Designing a minibinder against a DUF5069 protein

The target is a DUF5069 domain-containing protein from Opitutaceae.

Target sequence: MKLRRPWDELAGCMWLARFFDKARLHLAGKLGPDFEPFFGHKLATDGTFFAHFELSLEEVLPAVAAANDDDDAFAAWFAQRPASSPARIAAWNEIAYNLGKPGHLMERSYAFAKRRYYKTEDPRLDGVFAGIAWDEGYLDEMPRR

Starting binder sequence: NEELIDSALFLLAWGGPKDFLLESLTEDEKKDLEKAKEKIKDPKNVKKLEKVFRKNEKRYKRRNR

The predicted pose of the binder on its target:
Amino acid sequence: MKLRRPWDELAGCMWLARFFDKARLHLAGKLGPDFEPFFGHKLATDGTFFAHFELSLEEVLPAVAAANDDDDAFAAWFAQRPASSPARIAAWNEIAYNLGKPGHLMERSYAFAKRRYYKTEDPRLDGVFAGIAWDEGYLDEMPRR
Amino acid sequence: NEELIDSALFLLAWGGPKDFLLESLTEDEKKDLEKAKEKIKDPKNVKKLEKVFRKNEKRYKRRNR
């Protein structure tokens, strides 16, 4: 199973492509036990994303089902949400790209994970997006900022 | 304990490890992550996790005002 990268965009919005992949797998019963407990959880990055855009799974999942495998249809639906202004998308992209870094949301959990589980000194492993990219084998593709 | 709380919040932020991380872990580390995953499923534990999450979120917002 392959998910799009956390920084991949739909409607200019990071995380949204990855969420769309997870949501389609969830609706098909194919997301799997390693991802399912966290899917759309209010304390997950999915939950932080929903809170930022004032969304709920109750409205998002029917939109995913209606779009099916059509990225443009789902991106258009998202872009039409009341909280999906270009300014709020830009603010989300700044928040999301920096999740887990020192001074940013989730910094404690990421610092703990790096110390306890990653056991690597790679300086590129500096936040949640980098950690996902390392785990999934595409850290070298991560945009530099 | 605090390590299980931090492990659960890590898994939540991530959305679930699947590849190199899982391959690199010892059996004890895998057991710790499974315990943390089980914490996420129990509503009583979710309340504890949320308190820690919201405390950290408030700290972030104070620093970035």

Every structure and outcome here is a computer model's prediction, not a laboratory measurement.

1. Changing binder glutamate 2 to tyrosine and isoleucine 40 to asparagine gives a variant that ranks far lower than the starting design, our first incumbent. Glu2, in helix 1, only grazes target Arg108, while Ile40, in helix 3, rests against target Phe38. The variant cannot be placed reliably, so its contacts are unknown. A polar amide may be a poor partner for the phenyl ring, but either substitution could be responsible.

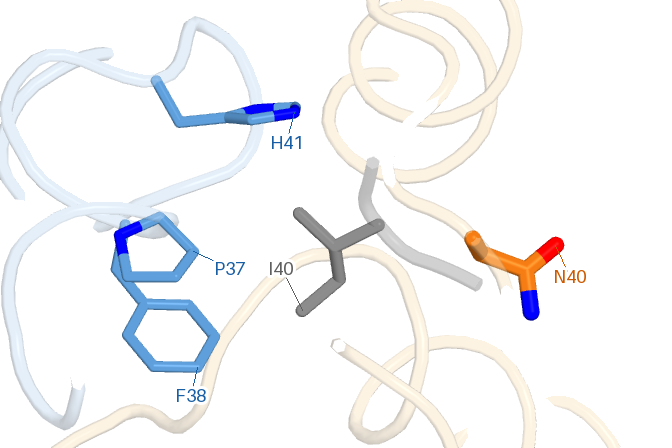
Isoleucine 40 to asparagine, overlaid on the earlier pose near target Pro37, Phe38 and His41, with the old side chain gray, the new one orange and target residues blue. In every panel, a dashed line is a polar contact in that particular model; the description keeps to bonds found in a majority of the models.

2. Aspartate 19 to glycine, in binder helix 2, is predicted to be tolerated, and the incumbent stays. Both residues hydrogen-bond to target Asp135 through their backbone. A bond made by the main chain can survive removal of the side chain, which probably explains the unchanged rank.

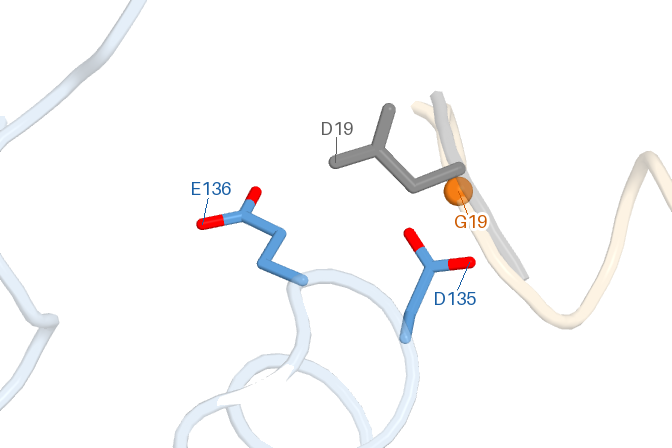
Aspartate 19 to glycine, with target Asp135 and Glu136.

3. With leucine 21 to alanine and lysine 37 to leucine, the modelled interface deteriorates sharply. Binder Leu21, in helix 2, lies against target Tyr117, Tyr118 and Trp134 and bonds through its backbone to Asp135; alanine keeps only a marginal touch on Asp135. Binder residues 19 and 20 also lose backbone bonds to that aspartate. In helix 3, Leu37 still meets target Pro37 and Phe38 but cannot form the lysine's salt bridge to target Asp34. Either loss could be costly.

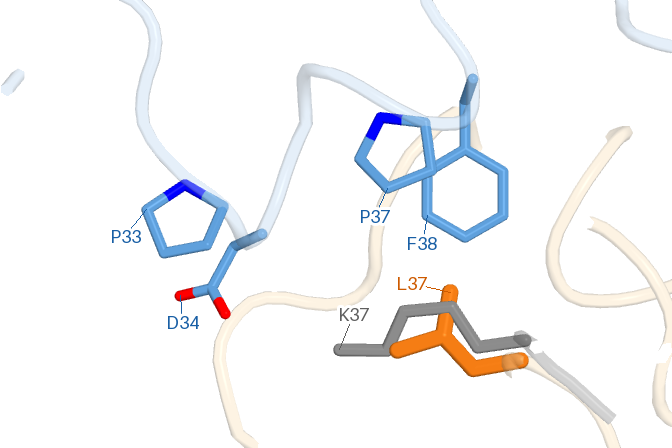
Lysine 37 to leucine, with target Pro33, Asp34, Pro37 and Phe38.

4. The variant with aspartate 19 to lysine and leucine 49 to tryptophan is predicted to bind worse. Binder Lys19 keeps the backbone bond to target Asp135, and Trp49, in helix 4, skims target Leu43 just as the leucine does. Nearby, however, binder Phe20 loses its main-chain pairing with Asp135, and binder Lys18 leaves target Glu136. This disturbance may explain the decline, though we cannot assign it to one substitution.

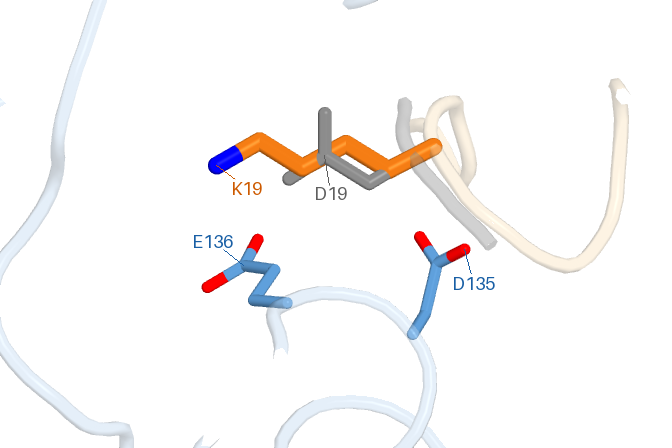
Aspartate 19 to lysine, with target Asp135 and Glu136.

5. Glycine 16 to methionine, together with lysine 37 to methionine, is inferior by the score. Binder Gly16 sits in the loop after helix 1, at the edge of contact, whereas methionine reaches target Asp34 and Phe38. Binder Met37 retains the contacts with target Pro37 and Phe38 but gives up the salt bridge to Asp34. As in variant 3, losing that charge pair accompanies a decline, although the loop may also need glycine's flexibility.

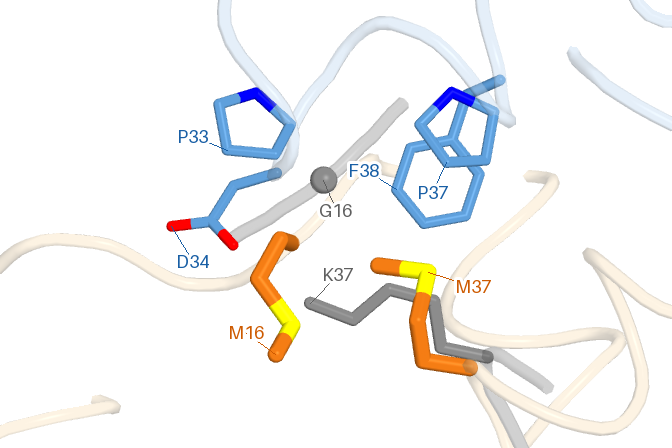
Lysine 37 to methionine and glycine 16 to methionine, with target Pro33, Asp34, Pro37 and Phe38.

6. Serine 7 to alanine plus glycine 15 to isoleucine is predicted to be severely damaging. Binder Ser7, in helix 1, hydrogen-bonds to target Tyr117, and Gly15, in the following loop, just brushes target Asp34, Phe35 and Phe38. No dependable arrangement emerges for the variant. Alanine lacks the hydroxyl, and a branched isoleucine may not fit a turn built around glycine, but both explanations are conjecture.

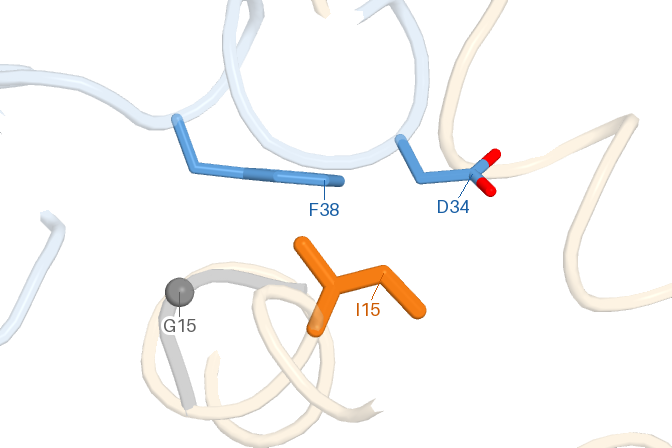
Glycine 15 to isoleucine, overlaid on the earlier pose near target Asp34 and Phe38.

7. Replacing lysine 18 with tyrosine and leucine 33 with glycine is predicted to make binding much worse. Binder Lys18, in the same loop, lies along target Phe35 and Glu136 and makes a backbone bond to Asp135; tyrosine hardly reaches Asp135. Binder Phe20 again loses its main-chain pairing there. In helix 3, Gly33 gives up the leucine's contact with target Tyr117, and glycine also tends to destabilize helices. Both substitutions remove contacts, so both are suspects.

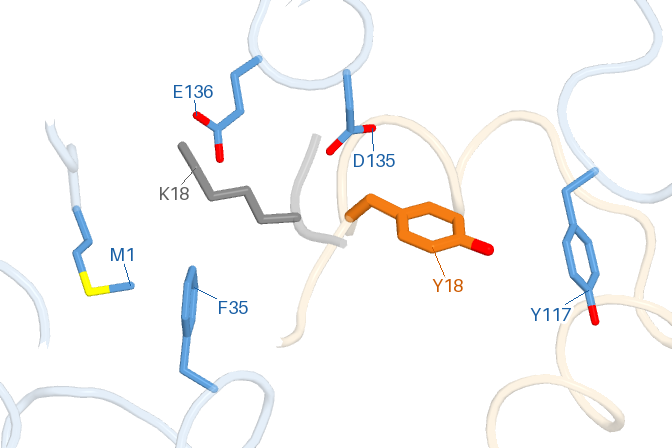
Lysine 18 to tyrosine, with target Met1, Phe35, Tyr117, Asp135 and Glu136.

8. Leucine 11 to lysine, on its own, ranks far lower. This position in binder helix 1 touches target Phe38 before and after, but binder residues 19 and 20 lose backbone bonds to target Asp135. A plausible reading is that a charged group is poorly accommodated at this hydrophobic site and shifts the binder enough to disturb helix 2. Notice that a substitution can keep its own contact while others break.

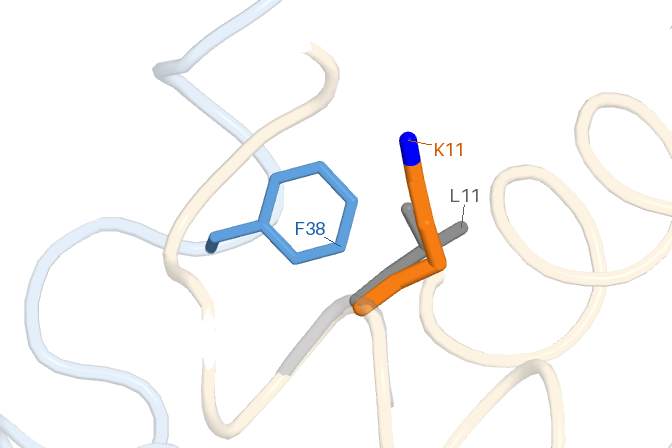
Leucine 11 to lysine, with target Phe38.

9. The modelled interface deteriorates with lysine 18 to arginine and phenylalanine 53 to alanine. Binder Arg18 keeps the contacts with target Phe35 and Asp135, and trades Glu136 for contact with target Met1, including a hydrogen bond to its backbone. In helix 4, Ala53 is too short to cover target Leu43 as the phenyl ring does. Lost hydrophobic packing is a reasonable explanation, though an unfavorable approach of binder Asp19 to target Asp135 also appears.

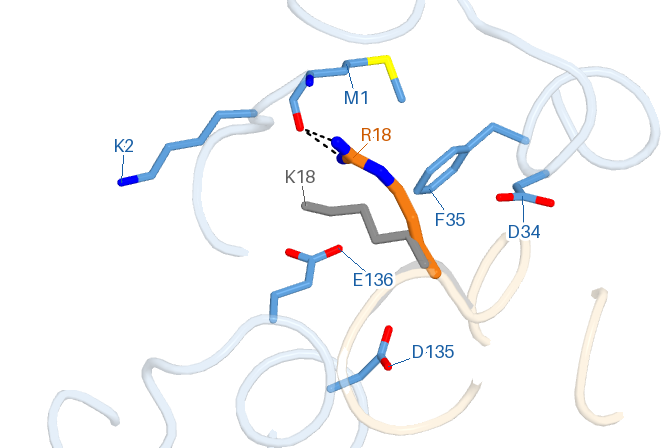
Lysine 18 to arginine, with target Met1, Lys2, Asp34, Phe35, Asp135 and Glu136.

10. Leucine 21 to methionine with aspartate 32 to glutamate ranks about level with the incumbent, which is retained. Binder Met21 reproduces the leucine's contacts with target Tyr117, Tyr118, Trp134 and Asp135. Set beside the alanine of variant 3, this suggests that hydrophobic bulk matters more than exact shape. In helix 3, Glu32 keeps the salt bridge to target Arg116 and adds a hydrogen bond to Tyr117, while binder Glu29 loses its own bridge to Arg116.

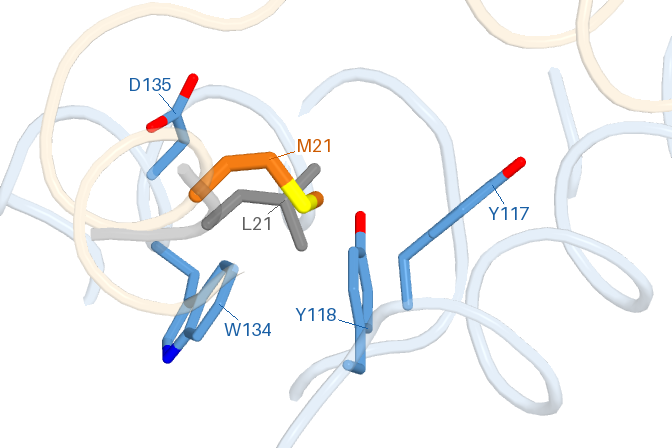
Leucine 21 to methionine, with target Tyr117, Tyr118, Trp134 and Asp135.

11. Phenylalanine 10 to histidine leaves predicted binding essentially unchanged and is not adopted. In binder helix 1, Phe10 sits against target Ala113, Tyr117 and Tyr118. Histidine exchanges the Tyr117 contact for one with target Ser109 and hydrogen-bonds to Tyr118, as binder Trp14 now does too. The new polar interactions may offset the loss of a more hydrophobic ring.

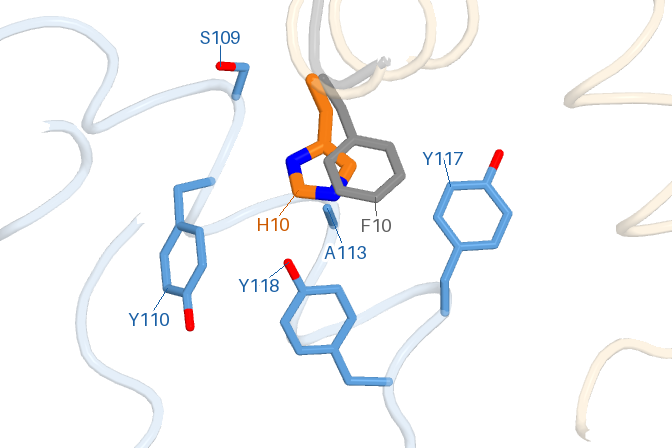
Phenylalanine 10 to histidine, with target Ser109, Tyr110, Ala113, Tyr117 and Tyr118.

12. Serine 24 to glutamine, in binder helix 2, is neutral by the score, so the incumbent stands. Serine is almost out of reach of target Tyr117, Lys119 and Trp134, whereas the longer glutamine settles against Lys119 and Trp134. Elsewhere, binder Phe10 slips off Tyr117. Added contact at the margin of an interface need not bring a net gain.

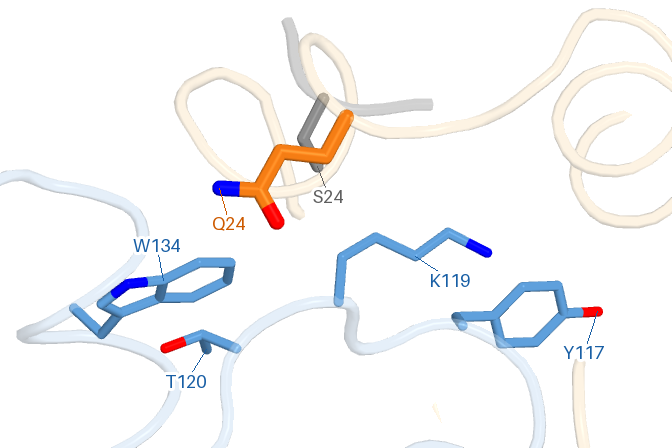
Serine 24 to glutamine, with target Tyr117, Lys119, Thr120 and Trp134.

13. Leucine 33 to glutamine is predicted to be tolerated, without displacing the incumbent. Both binder side chains lean on target Tyr117, glutamine presumably using its methylene groups. Position 33 therefore seems not to require a purely hydrophobic residue. Whether it needs a side chain at all remains open, because the glycine of variant 7 comes with another substitution.

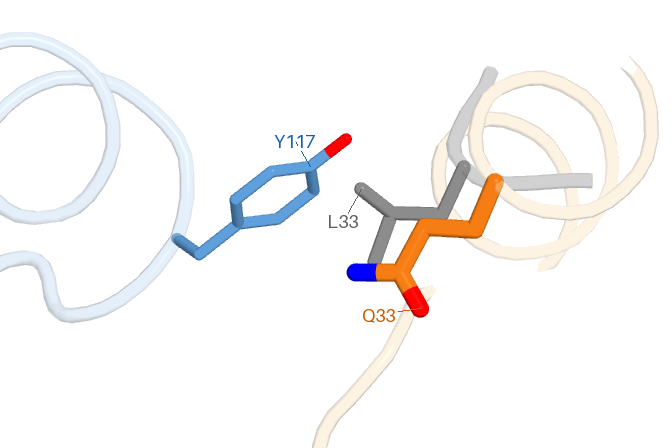
Leucine 33 to glutamine, with target Tyr117.

14. Glycine 16 to glutamine and glutamate 57 to arginine together rank lower. Binder Gln16 makes fuller contact with target Asp34 and Phe35 than glycine does. In helix 4, Arg57 touches target Leu105 just as the glutamate does. The contacts do not explain the decline. Variants 5 and 14 both hint that the loop prefers glycine at 16, but neither tests that position alone.

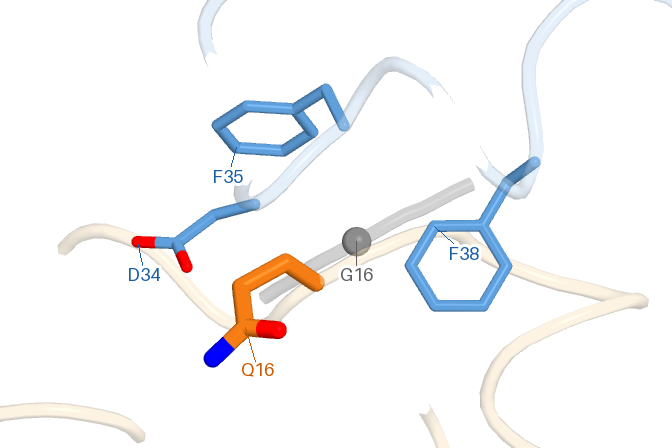
Glycine 16 to glutamine, with target Asp34, Phe35 and Phe38.

15. Leucine 9 to serine with phenylalanine 10 to tyrosine, both in binder helix 1, is predicted to bind worse. Leu9 only skirts target Ser109, while Ser9 forms a backbone hydrogen bond to it. Tyr10 keeps target Ala113 and Tyr117 but loses Tyr118, and binder Ser7 no longer nestles against Tyr117. The extra hydroxyl may fit poorly, or serine may weaken the helix; this variant cannot separate the two.

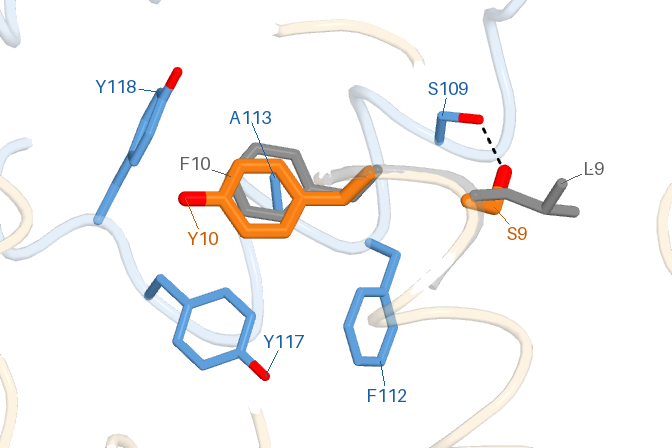
Phenylalanine 10 to tyrosine and leucine 9 to serine, with target Ser109, Phe112, Ala113, Tyr117 and Tyr118.

16. Phenylalanine 20 to asparagine, in binder helix 2, is predicted to be advantageous and becomes the incumbent. Phe20 lies over target Trp134, Asp135 and Gly137. Asparagine gives up Gly137, preserves the backbone bonds to Asp135, and adds a hydrogen bond to the backbone of Trp134. Farther away, binder Arg59 gains a salt bridge to target Glu107. The likely lesson is that the accessible main chain at this target helix end suits a small amide better than a large nonpolar ring.

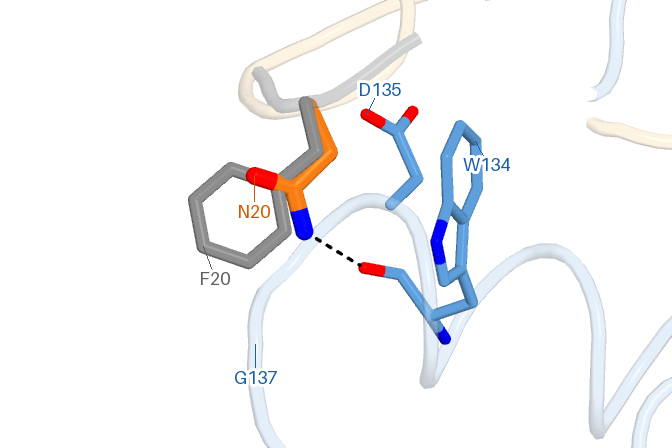
Phenylalanine 20 to asparagine, with target Trp134, Asp135 and Gly137.

17. Serine 7 to threonine and glutamate 29 to glutamine, added to the Asn20 design, improve the modelled interface, and both are carried forward. Binder Thr7 trades the serine's hydrogen bond to target Tyr117 for contact with Phe112, plausibly through its added methyl group. In helix 3, Gln29 surrenders salt bridges to target Arg116 and Lys119, stays against Tyr117, and rests on Arg116 while hydrogen-bonding to its backbone. Exposed salt bridges often contribute little, which may make this exchange affordable. The credit belongs to the pair.

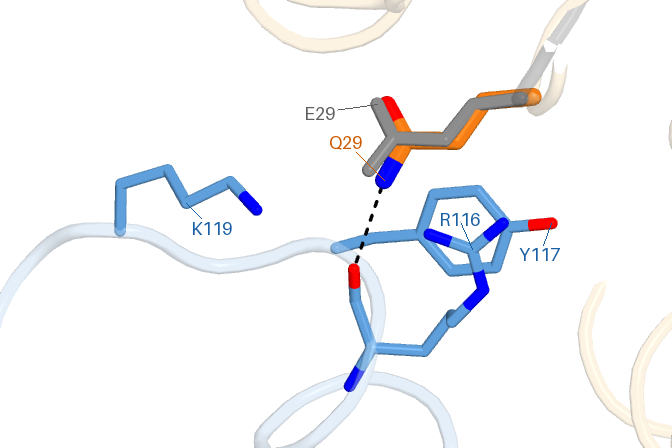
Glutamate 29 to glutamine, with target Arg116, Tyr117 and Lys119.

18. Aspartate 32 to glutamate, now tested alone, ranks about the same as the new incumbent and is set aside. As in variant 10, the longer binder side chain keeps the salt bridge to target Arg116 and adds a hydrogen bond to Tyr117. Binder Thr7 also bonds to Tyr117. Either acid appears adequate, and the extra bonds bring no clear predicted benefit.

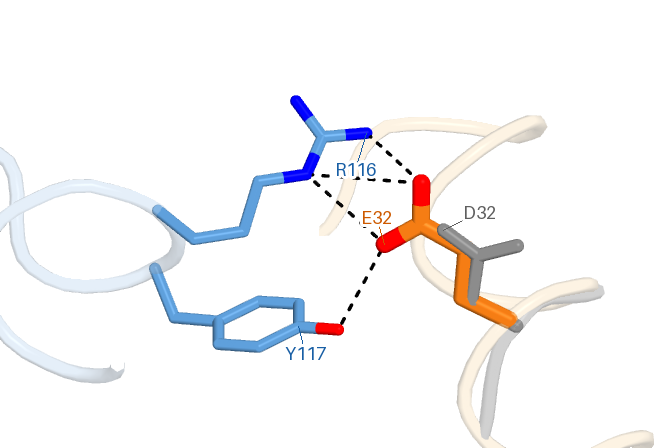
Aspartate 32 to glutamate, with target Arg116 and Tyr117.

19. Phenylalanine 10 to methionine with glutamine 29 to arginine makes no appreciable difference to the score, and the incumbent holds. Binder Met10 preserves the contacts with target Ala113 and Tyr117, so a ring seems dispensable. Arg29 stays against target Arg116 and Tyr117 but loses the hydrogen bond and brings like charges together. Binder Trp14 shifts from target Tyr110, Ala113 and Val128 toward Trp134 and Asp135. These changes may be small or may cancel.

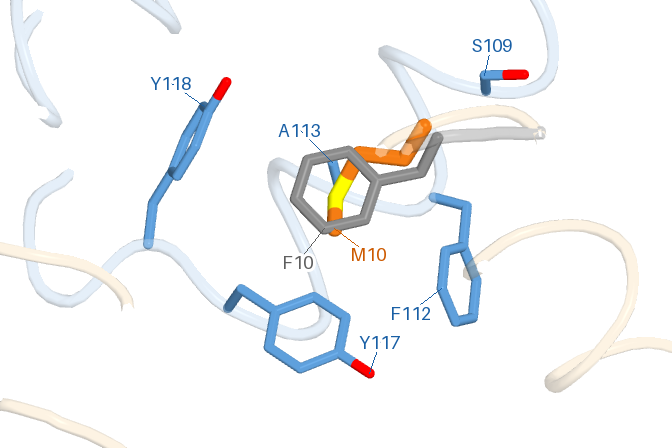
Phenylalanine 10 to methionine, with target Ser109, Phe112, Ala113, Tyr117 and Tyr118.

The best design overall is variant 17, which is predicted to bind better than the start and has a confidently modelled interface. It carries serine 7 to threonine, phenylalanine 20 to asparagine and glutamate 29 to glutamine.

Final binder sequence: NEELIDTALFLLAWGGPKDNLLESLTEDQKKDLEKAKEKIKDPKNVKKLEKVFRKNEKRYKRRNR

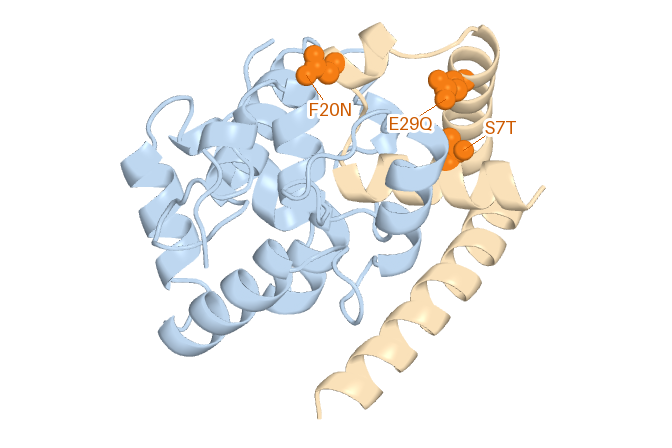
The whole final complex, with the target pale blue, the binder pale orange and the side chains that differ from the start as orange spheres.

What does this target want from a binder? The predictions favor a hydrophobic face on helix 1, with Leu11 against target Phe38 and a sizeable residue at 10, where phenylalanine, histidine and methionine all appear acceptable. Binder Leu12, against target Phe38, His41 and Leu43, and Trp14, among target Tyr118, Gly131 and Ile132, also carry the modelled interface, although neither is varied here.

They also favor keeping the backbone of binder residues 18 to 21 bonded to target Asp135, with asparagine at 20 and leucine or methionine at 21. Near target Phe112, Arg116 and Tyr117, they favor binder Thr7 and Gln29 together, with either acid at 32. Binder positions 19, 24 and 33 allow some freedom.

The clearest thing to avoid is lysine at binder position 11. On weaker evidence, from paired substitutions, the predictions also favor keeping the binder's glycines at 15 and 16, Lys18 beside target Phe35, Lys37 paired with target Asp34, and the hydrophobic Ile40 and Phe53 against target Phe38 and Leu43, respectively.